# Tuning a nanobody against an AbiEi family antitoxin

The surface this nanobody covers combines loops rich in charged side chains with helices that expose hydrophobic ones. It belongs to a type IV toxin-antitoxin system AbiEi family antitoxin domain-containing protein from Eubacteriales, possibly just one domain of it. All structures and binding effects here are computed, not measured.

Target sequence: MKRPNYLEQIKKRIDTTEPGTVFIPSDFFDIAEAVKVNIYLNRLTENGELNRIKRGVFAKPRYSNLLNTNVPPRSDDMAKAIARNYGWTVVPCGDTALNMLGLSTQVPTVWLYVSDGPYKTYEADGITLKFKHTDNKNEITAVSYQTALVIQALKALGKENITDKEIRKLSKILSQSEKQKMLAESQRITEWVYGYIKKICVEG

Starting nanobody: QVQLQESGGGLVQPGGSLRLSCAASGSIFLIDRMGWYRQPPGKQREWVATIREDGIIYYADSVKGRFAISRDNAKNTVYLQMNDLKPEDTAVYYCNARNFFLNSWGQGTQVTVSS

Modelled complex:
């Protein structure tokens, strides 16, 4: 009688991903029951084949030749795994949104997300993830992720500080159909932000 | 929406070389990484190489030293130079592009290494 080798199946799935991939136990529930998945992920962590970031959040080791050490995964990969684990909708905001849209070249040391989940802060080795709660569904869950990101970038620039340069850059990122969708779904957002969305959609 | 189109696959003898291309088009977000995966016959898809927006590159151990990934940002195209090809490199090769919200795949290009 041959028993299923759940540990080998889990290890094989991990081995087929890039370094820095972030996992949660539910990523393996198609292979084994939750109790067994947790046992096997803990064993892989003890063996150095995974790094534990937080309880229930694991990462495939990522080595930096520049630093001669393993480094944590990217902040956005961690944020996505945390959001997946709790069922939160998250959207980058602040300097994070600006960096993602190429409106700033500065790499944040604090990675900010607006979320329908509670306020939370996670810290590791000089990297901070902050999840800020919002009740404003019109700007996060009621719109597509690309629209939500544009809204957050405009808020990060500030009402008085948005120039034609930023408008042109945002307009180049979006196709005509994406602009039409953004206009249609943004009508119930913050008024001055919608004003700039209209400018983005006309510029072109 | 990001569309990915692979090209450059084919039949090659052991020890030979191929260069795969993956052209990205569409979408509103700057892709933060692109990479190559492969699916050998009867096996699951496996990671091959990644190039990140900041230029950092990673390779799977099985291809390190033989494969080289590169990117032409002006064309939104990623290349995989495959040298010293072996029969175990036979697979469908898939291009992958990712950002915070998207994980996009191409349709695949066949690479066959056979005498």
């Amino acid at each position: 009688m041959k028993r299923p080798n759940y540990l080998e199946q889990i290890k094989k799935r991990i081995d087929t991903t890039e370094p820095g991939t972030v996992f949660i136990p539910s990523d393996f529930f198609d292979i084994a029951e939750a109790v067994k998945v947790n046992i096997y992920l803990n064993r892989l962590t003890e063996n150095g084949e995974l790094n534990r970031i937080k309880r229930g959040v694991f990462a495939k080791p990522r080595y930096s030749n520049l630093l001669n050490t393993n480094v944590p995964p990217r902040s956005d990969d961690m944020a996505k795994a945390i959001a997946r684990n709790y069922g939160w909708t998250v959207v980058p905001c602040g300097d994070t949104a600006l960096n993602m849209l190429g409106l700033s070249t500065q790499v944040p040391t604090v990675w900010l997300y607006v979320s329908d989940g509670p306020y939370k802060t996670y810290e590791a080795d000089g990297i901070t993830l902050k999840f800020k709660h919002t009740d404003n569904k019109n700007e996060i869950t009621a719109v597509s992720y690309q629209t939500a990101l544009v809204i957050q970038a405009l808020k990060a620039l500030g009402k008085e500080n948005i120039t034609d340069k930023e408008i042109r850059k945002l307009s180049k990122i979006l196709s005509q159909s994406e602009k039409q969708k953004m206009l249609a779904e943004s009508q119930r957002i913050t008024e001055w932000v919608y004003g700039y969305i209209k400018k983005i959609c006309v510029e072109g | 929406q990001v569309q990915l189109q692979e090209s450059g696959g084919g039949l090659v003898q052991p020890g030979g070389s191929l260069r795969l291309s993956c052209a990205a088009s569409g979408s509103i977000f700057l892709i933060d990484r692109m990479g190559w995966y492969r699916q050998p016959p009867g096996k699951q898809r496996e990671w091959v190489a990644t190039i990140r927006e900041d230029g950092i590159i990673y390779y799977a151990d099985s291809v390190k030293g033989r494969f080289a990934i590169s990117r032409d940002n002006a064309k939104n195209t990623v290349y995989l130079q495959m040298n010293d090809l072996k029969p175990e490199d036979t697979a469908v090769y898939y291009c992958n592009a990712r950002n915070f919200f998207l994980n996009s795949w191409g349709q695949g290009t066949q690479v066959t290494v056979s005498s």

Residues are numbered sequentially along each chain, without an antibody scheme. Swaps are always in the binder, and target residues are labeled as such. Each mutant is built on and compared with the baseline, the best design so far.

## 1. F29Y and F101W

F29 in CDR1 rests on target L101, and F101 in CDR3 on target P92 and Y145. In the model, enlarging both side chains appears to be neutral, so the baseline stays.

The binder shifts. W101 lies against target L101, Q146 and L149, while Y29 only grazes the area around target I173. The gained and lost packing may cancel.

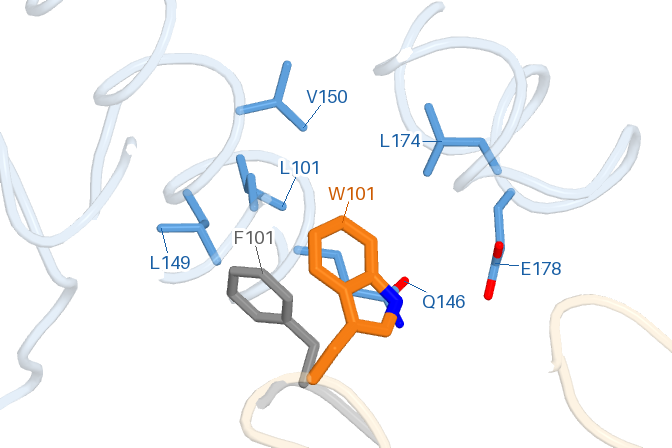
F101W near target L101, Q146 and L149, with the old binder laid onto the new pose (old side chain gray, new orange, target blue). Throughout, dashed lines are the polar contacts of just the one model drawn; the text follows the consensus of the predictions, so the two can differ.

## 2. I28G and T50D

I28 in CDR1 has no steady target contact, while T50 in CDR2 hydrogen-bonds to target E18. The predicted effect of these swaps is much weaker binding, and both are dropped.

The model finds no reliable pose. Aspartate could repel target E18, and glycine could loosen CDR1, but their effects cannot be separated.

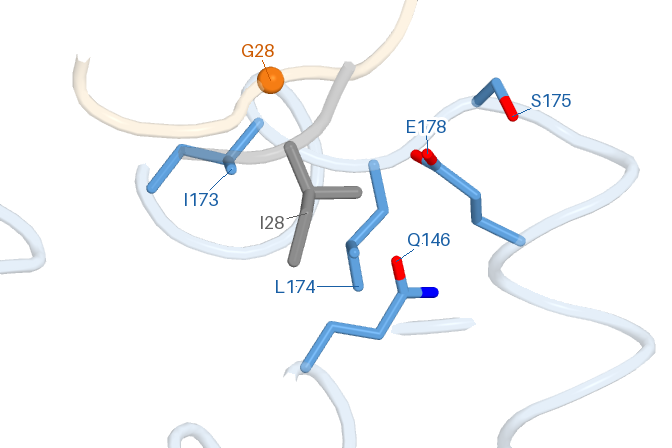
I28G near target I173, L174 and S175, with the mutant laid onto the earlier pose.

## 3. S27N

S27 in CDR1 brushes target I173 and E178. S27N yields a predicted looser binder and is discarded.

N27 hydrogen-bonds to the backbone of target K172 and I173, but F29 leaves target L101. New polar bonds, which must displace water, may not repay the lost hydrophobic packing.

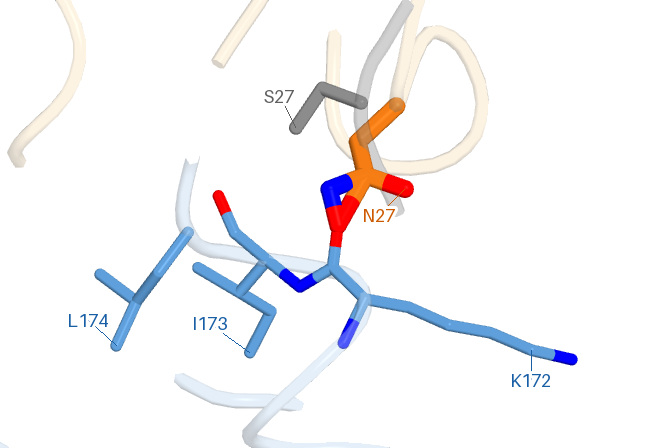
S27N beside target K172, I173 and L174, with the old binder laid onto the new pose.

## 4. R33D, T50Q and F101Y

R33 in CDR1 forms salt bridges with target E18 and D77, T50 bonds to that same glutamate, and F101 touches target P92 and Y145. Predicted binding is greatly diminished in this mutant, which is set aside.

No dependable pose emerges. Reversing the charge of R33 beside two acids is a plausible cause, though the other swaps may contribute.

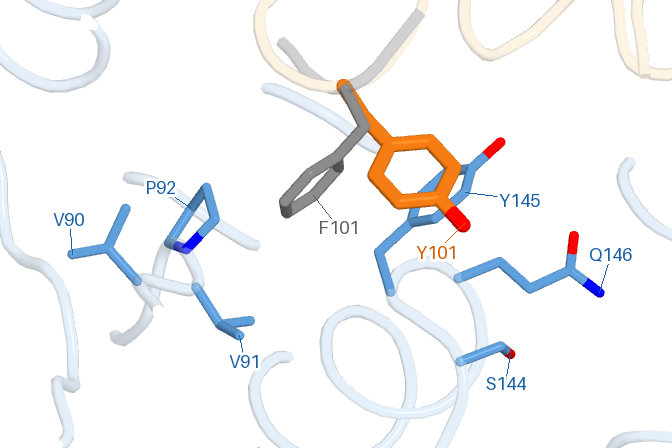
F101Y near target P92, Y145 and Q146, with the mutant laid onto the earlier pose.

## 5. F101L and L102R

These CDR3 neighbors both lean on target Y145, and F101 also on target P92. The resulting binder is predicted to be tighter, and it becomes the baseline.

In a shifted pose, binder L101 meets target Y145 and Q146. R102 forms a salt bridge with target E178 and a hydrogen bond to the backbone of target I173, which L30 now touches too. The pair probably keeps some hydrophobic packing while adding a polar anchor.

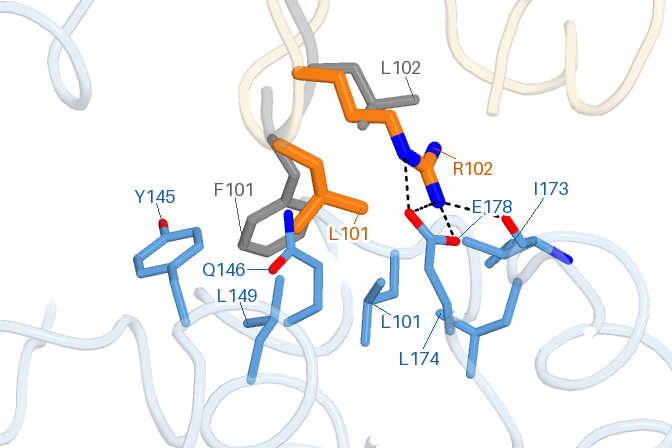
F101L and L102R near target Y145, Q146, I173 and E178, with the old binder laid onto the new pose.

## 6. Y58I and R102K

Y58 in CDR2 lies against target P19 and R62, and R102 engages target I173 and E178. Together, the swaps appear to compromise modelled binding, and neither is kept.

I58 retains only the proline contact, K102 finds no steady partner, and R98 loses its salt bridge to target E18. A flat ring may cover an arginine better than a branched side chain does, but neither swap is isolated.

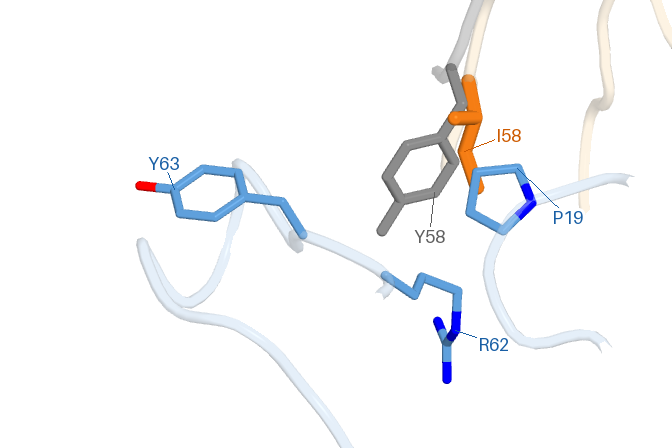
Y58I beside target P19, R62 and Y63.

## 7. R98E and R102L

Both CDR3 arginines pair with acids: R98 with target E18 and D77, R102 with target E178. The expected effect is weaker binding, so the baseline holds.

The pose moves, E98 pairs with target K80, and L102 makes no lasting contact. The new salt bridge apparently cannot replace those given up.

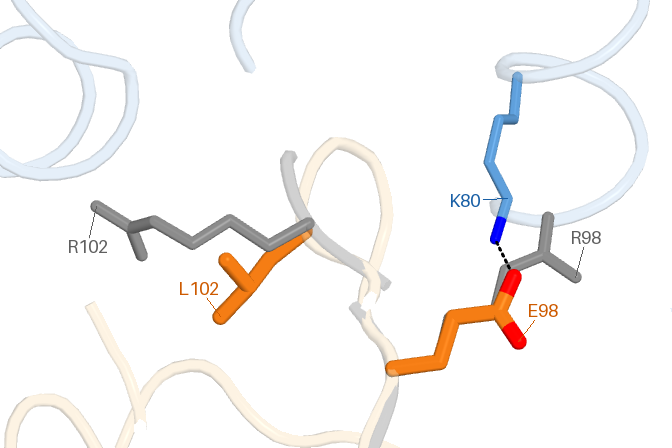
R102L and R98E, with target K80 drawn and the old binder laid onto the new pose.

## 8. D32F

D32 in CDR1 packs and forms a salt bridge with target R74. Applied to this baseline, D32F yields a looser binder in the prediction and is not adopted.

F32 finds no stable partner, and L30 loses target I173, although E53 takes over the pairing with target R74. In this setting, the ring seems to give up a charge pair without earning any packing.

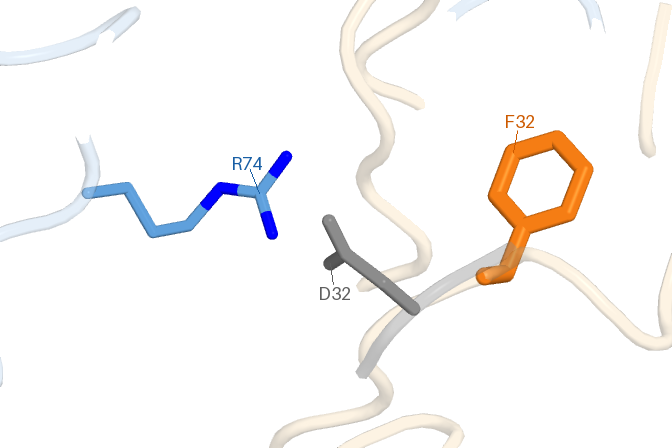
D32F beside target R74.

## 9. R52K

R52 in CDR2 sits near two like charges, target R62 and R74. Computed binding is preserved with lysine, and the baseline is unchanged.

K52 remains close to target R62, so the swap probably leaves much of the repulsion in place.

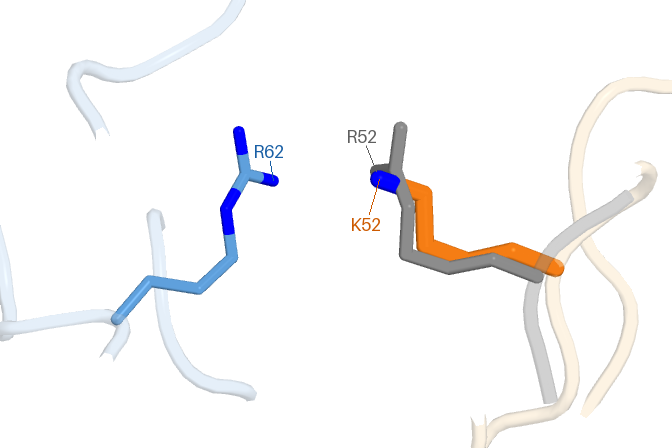
R52K beside target R62.

## 10. F100E

F100 in CDR3 nestles against target M100, L101 and L149, and its backbone bonds to target K80. The mutant is expected to bind more loosely than the baseline and is dropped.

E100 keeps target M100 and gains a salt bridge with target R74, but it approaches the like charge of target D76 and loses both leucines. This patch seems to prefer a nonpolar side chain.

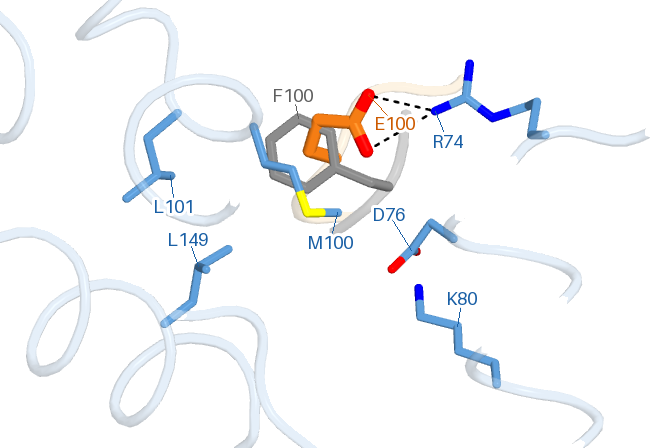
F100E among target R74, D76, M100, L101 and L149.

## 11. R33V and F100K

R33 bridges target E18 and D77, while F100 covers target M100, L101 and L149. In the model, these swaps appear to compromise binding, and the baseline stands.

V33 has no steady contact, and D32 loses its salt bridge to target R74. K100 hydrogen-bonds to target N99 and touches target M100, but leaves the leucines. Lost charge pairing and lost packing could each matter.

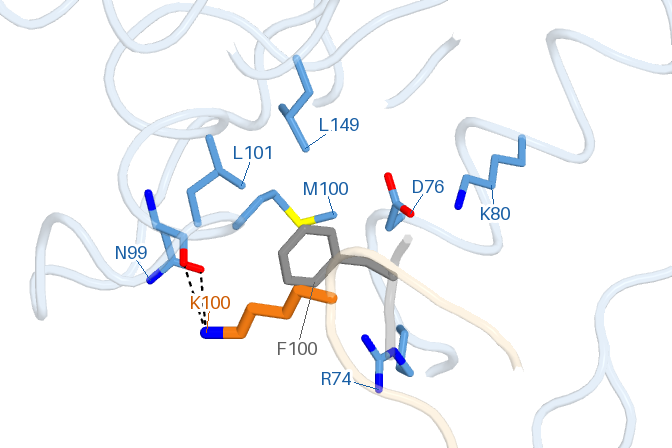
F100K among target N99, M100, L101 and L149.

## 12. I56E

I56 in CDR2 makes no steady contact with the target. The predicted effect of I56E is much stronger binding, and this mutant becomes the baseline.

E56 hydrogen-bonds to target S64 and to the backbone of target N65 and L66. Nearby, Y58 gains bonds to target R62 and the backbone of target Y63. A carboxylate readily accepts bonds from hydroxyls and backbone amides, so it probably fastens this loop without sacrificing an existing contact.

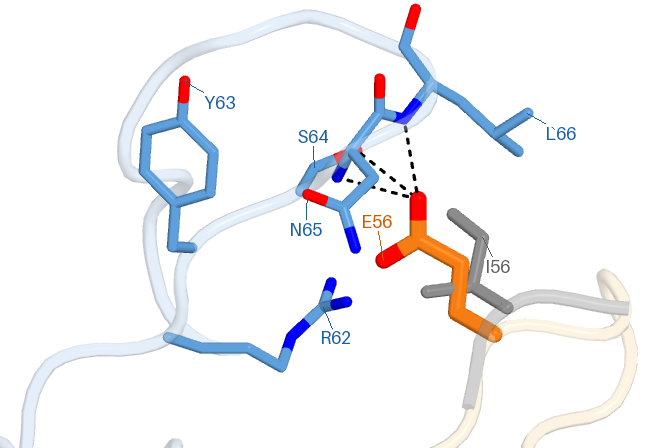
I56E beside the target loop from R62 to L66.

## 13. F29S, D32F and R52Y

F29 now touches target K172 and I173, D32 pairs with target R74, and R52 rests against the like-charged target R62. The three swaps yield a predicted tighter binder, and all are carried forward.

S29 makes no steady contact. Y52 packs against target E18, P19 and R62 and bonds to the proline's backbone. F32 lies on target R74, while E53 supplies the salt bridge.

Exchanging repulsion for aromatic packing at position 52 is an attractive explanation, but it is not isolated. D32F lowered predicted binding on its own, so here it either suits its new surroundings or is outweighed by the other swaps.

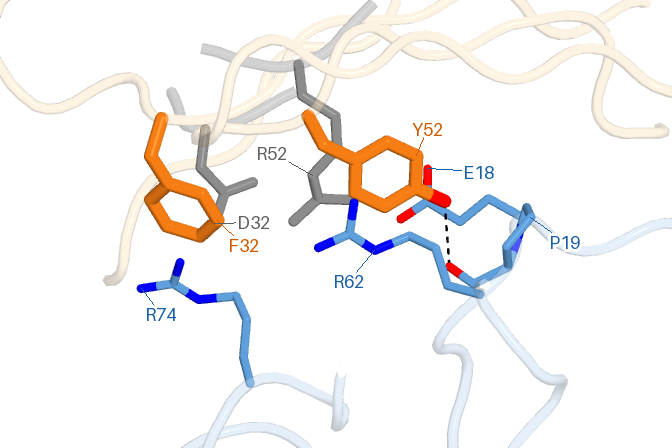
R52Y and D32F near target E18, P19, R62 and R74.

## 14. L30Q

L30 in CDR1 touches target L101 and I173. Predicted binding is preserved in this mutant, and the baseline keeps its leucine.

Q30 still packs against target L101 and bonds to its backbone, perhaps offsetting the lost contact with target I173.

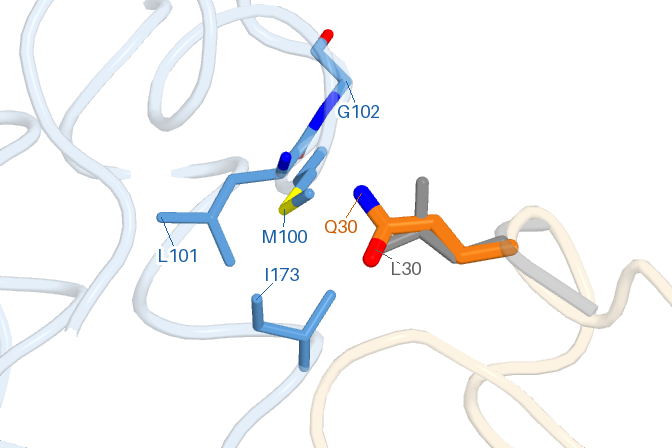
L30Q near target M100, L101, G102 and I173.

## 15. F100I and R102K

In this baseline, F100 contacts target R74 and M100, and R102 pairs with target E178. The mutant is expected to bind about as tightly, so the baseline remains.

I100 packs against target D76, M100 and L149, suggesting that an aliphatic side chain can serve here. K102 only skims target E178, so that salt bridge may be dispensable in this context.

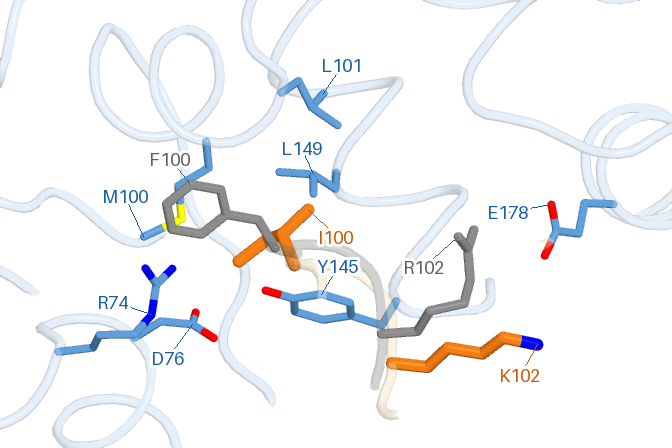
F100I and R102K near target D76, M100, L149 and E178.

## 16. F32W and D54R

F32 rests on target R74, and D54 in CDR2 forms a salt bridge with target R62. The pair appears to compromise modelled binding and is not kept.

W32 stays on target R74, but R54 has no steady partner. E56 picks up target R62, while Y52 loses its hold on target P19. The charge reversal may unsettle CDR2, although the larger ring could also contribute.

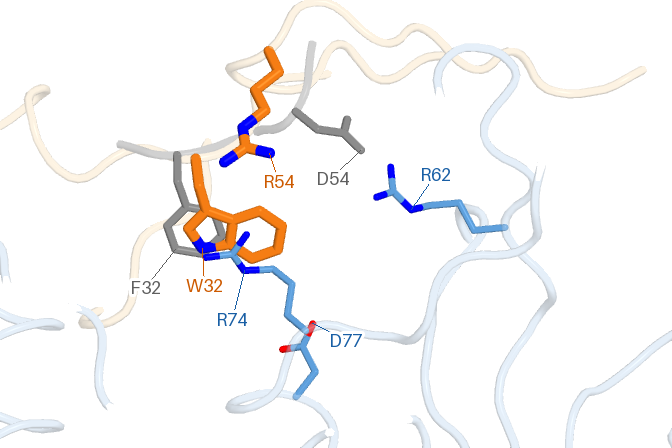
F32W and D54R near target R62, R74 and D77.

## What this target wants from a binder

The best design is mutant 13, which carries F29S, D32F, R52Y, I56E, F101L and L102R. It has a confidently modelled interface and is predicted to bind far better than the start.

Final nanobody: QVQLQESGGGLVQPGGSLRLSCAASGSISLIFRMGWYRQPPGKQREWVATIYEDGEIYYADSVKGRFAISRDNAKNTVYLQMNDLKPEDTAVYYCNARNFLRNSWGQGTQVTVSS

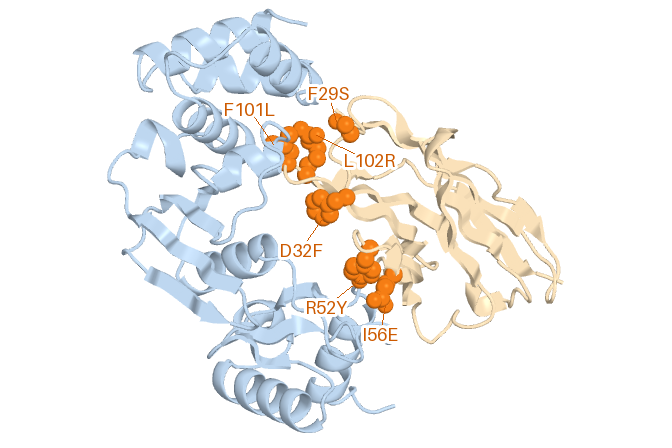
The final complex, with the target pale blue, the binder pale orange and the changed side chains as orange spheres.

The predictions favor a CDR2 that grips the target's loops. The clearest evidence is for glutamate at 56, bonding to target S64. Around target P19 and R62, the favored design uses tyrosines at 52 and 58 and an acid at 54. F32 and E53 share target R74, though the ring's value depends on context.

Target E18 and D77 are met by R33, T50 and R98, with framework E46 and W47 holding the stretch that begins at target T16. On the helices, the predictions favor a hydrophobic residue at 100, either phenylalanine or isoleucine, and leucine at 101 together with arginine at 102. Position 30 tolerates glutamine.

They argue against a charge at 100, asparagine at 27, and charge reversals at 33, 54 or 98, although those reversals appear only alongside other swaps. A new hydrogen bond or salt bridge seems most useful when it leaves existing packing intact.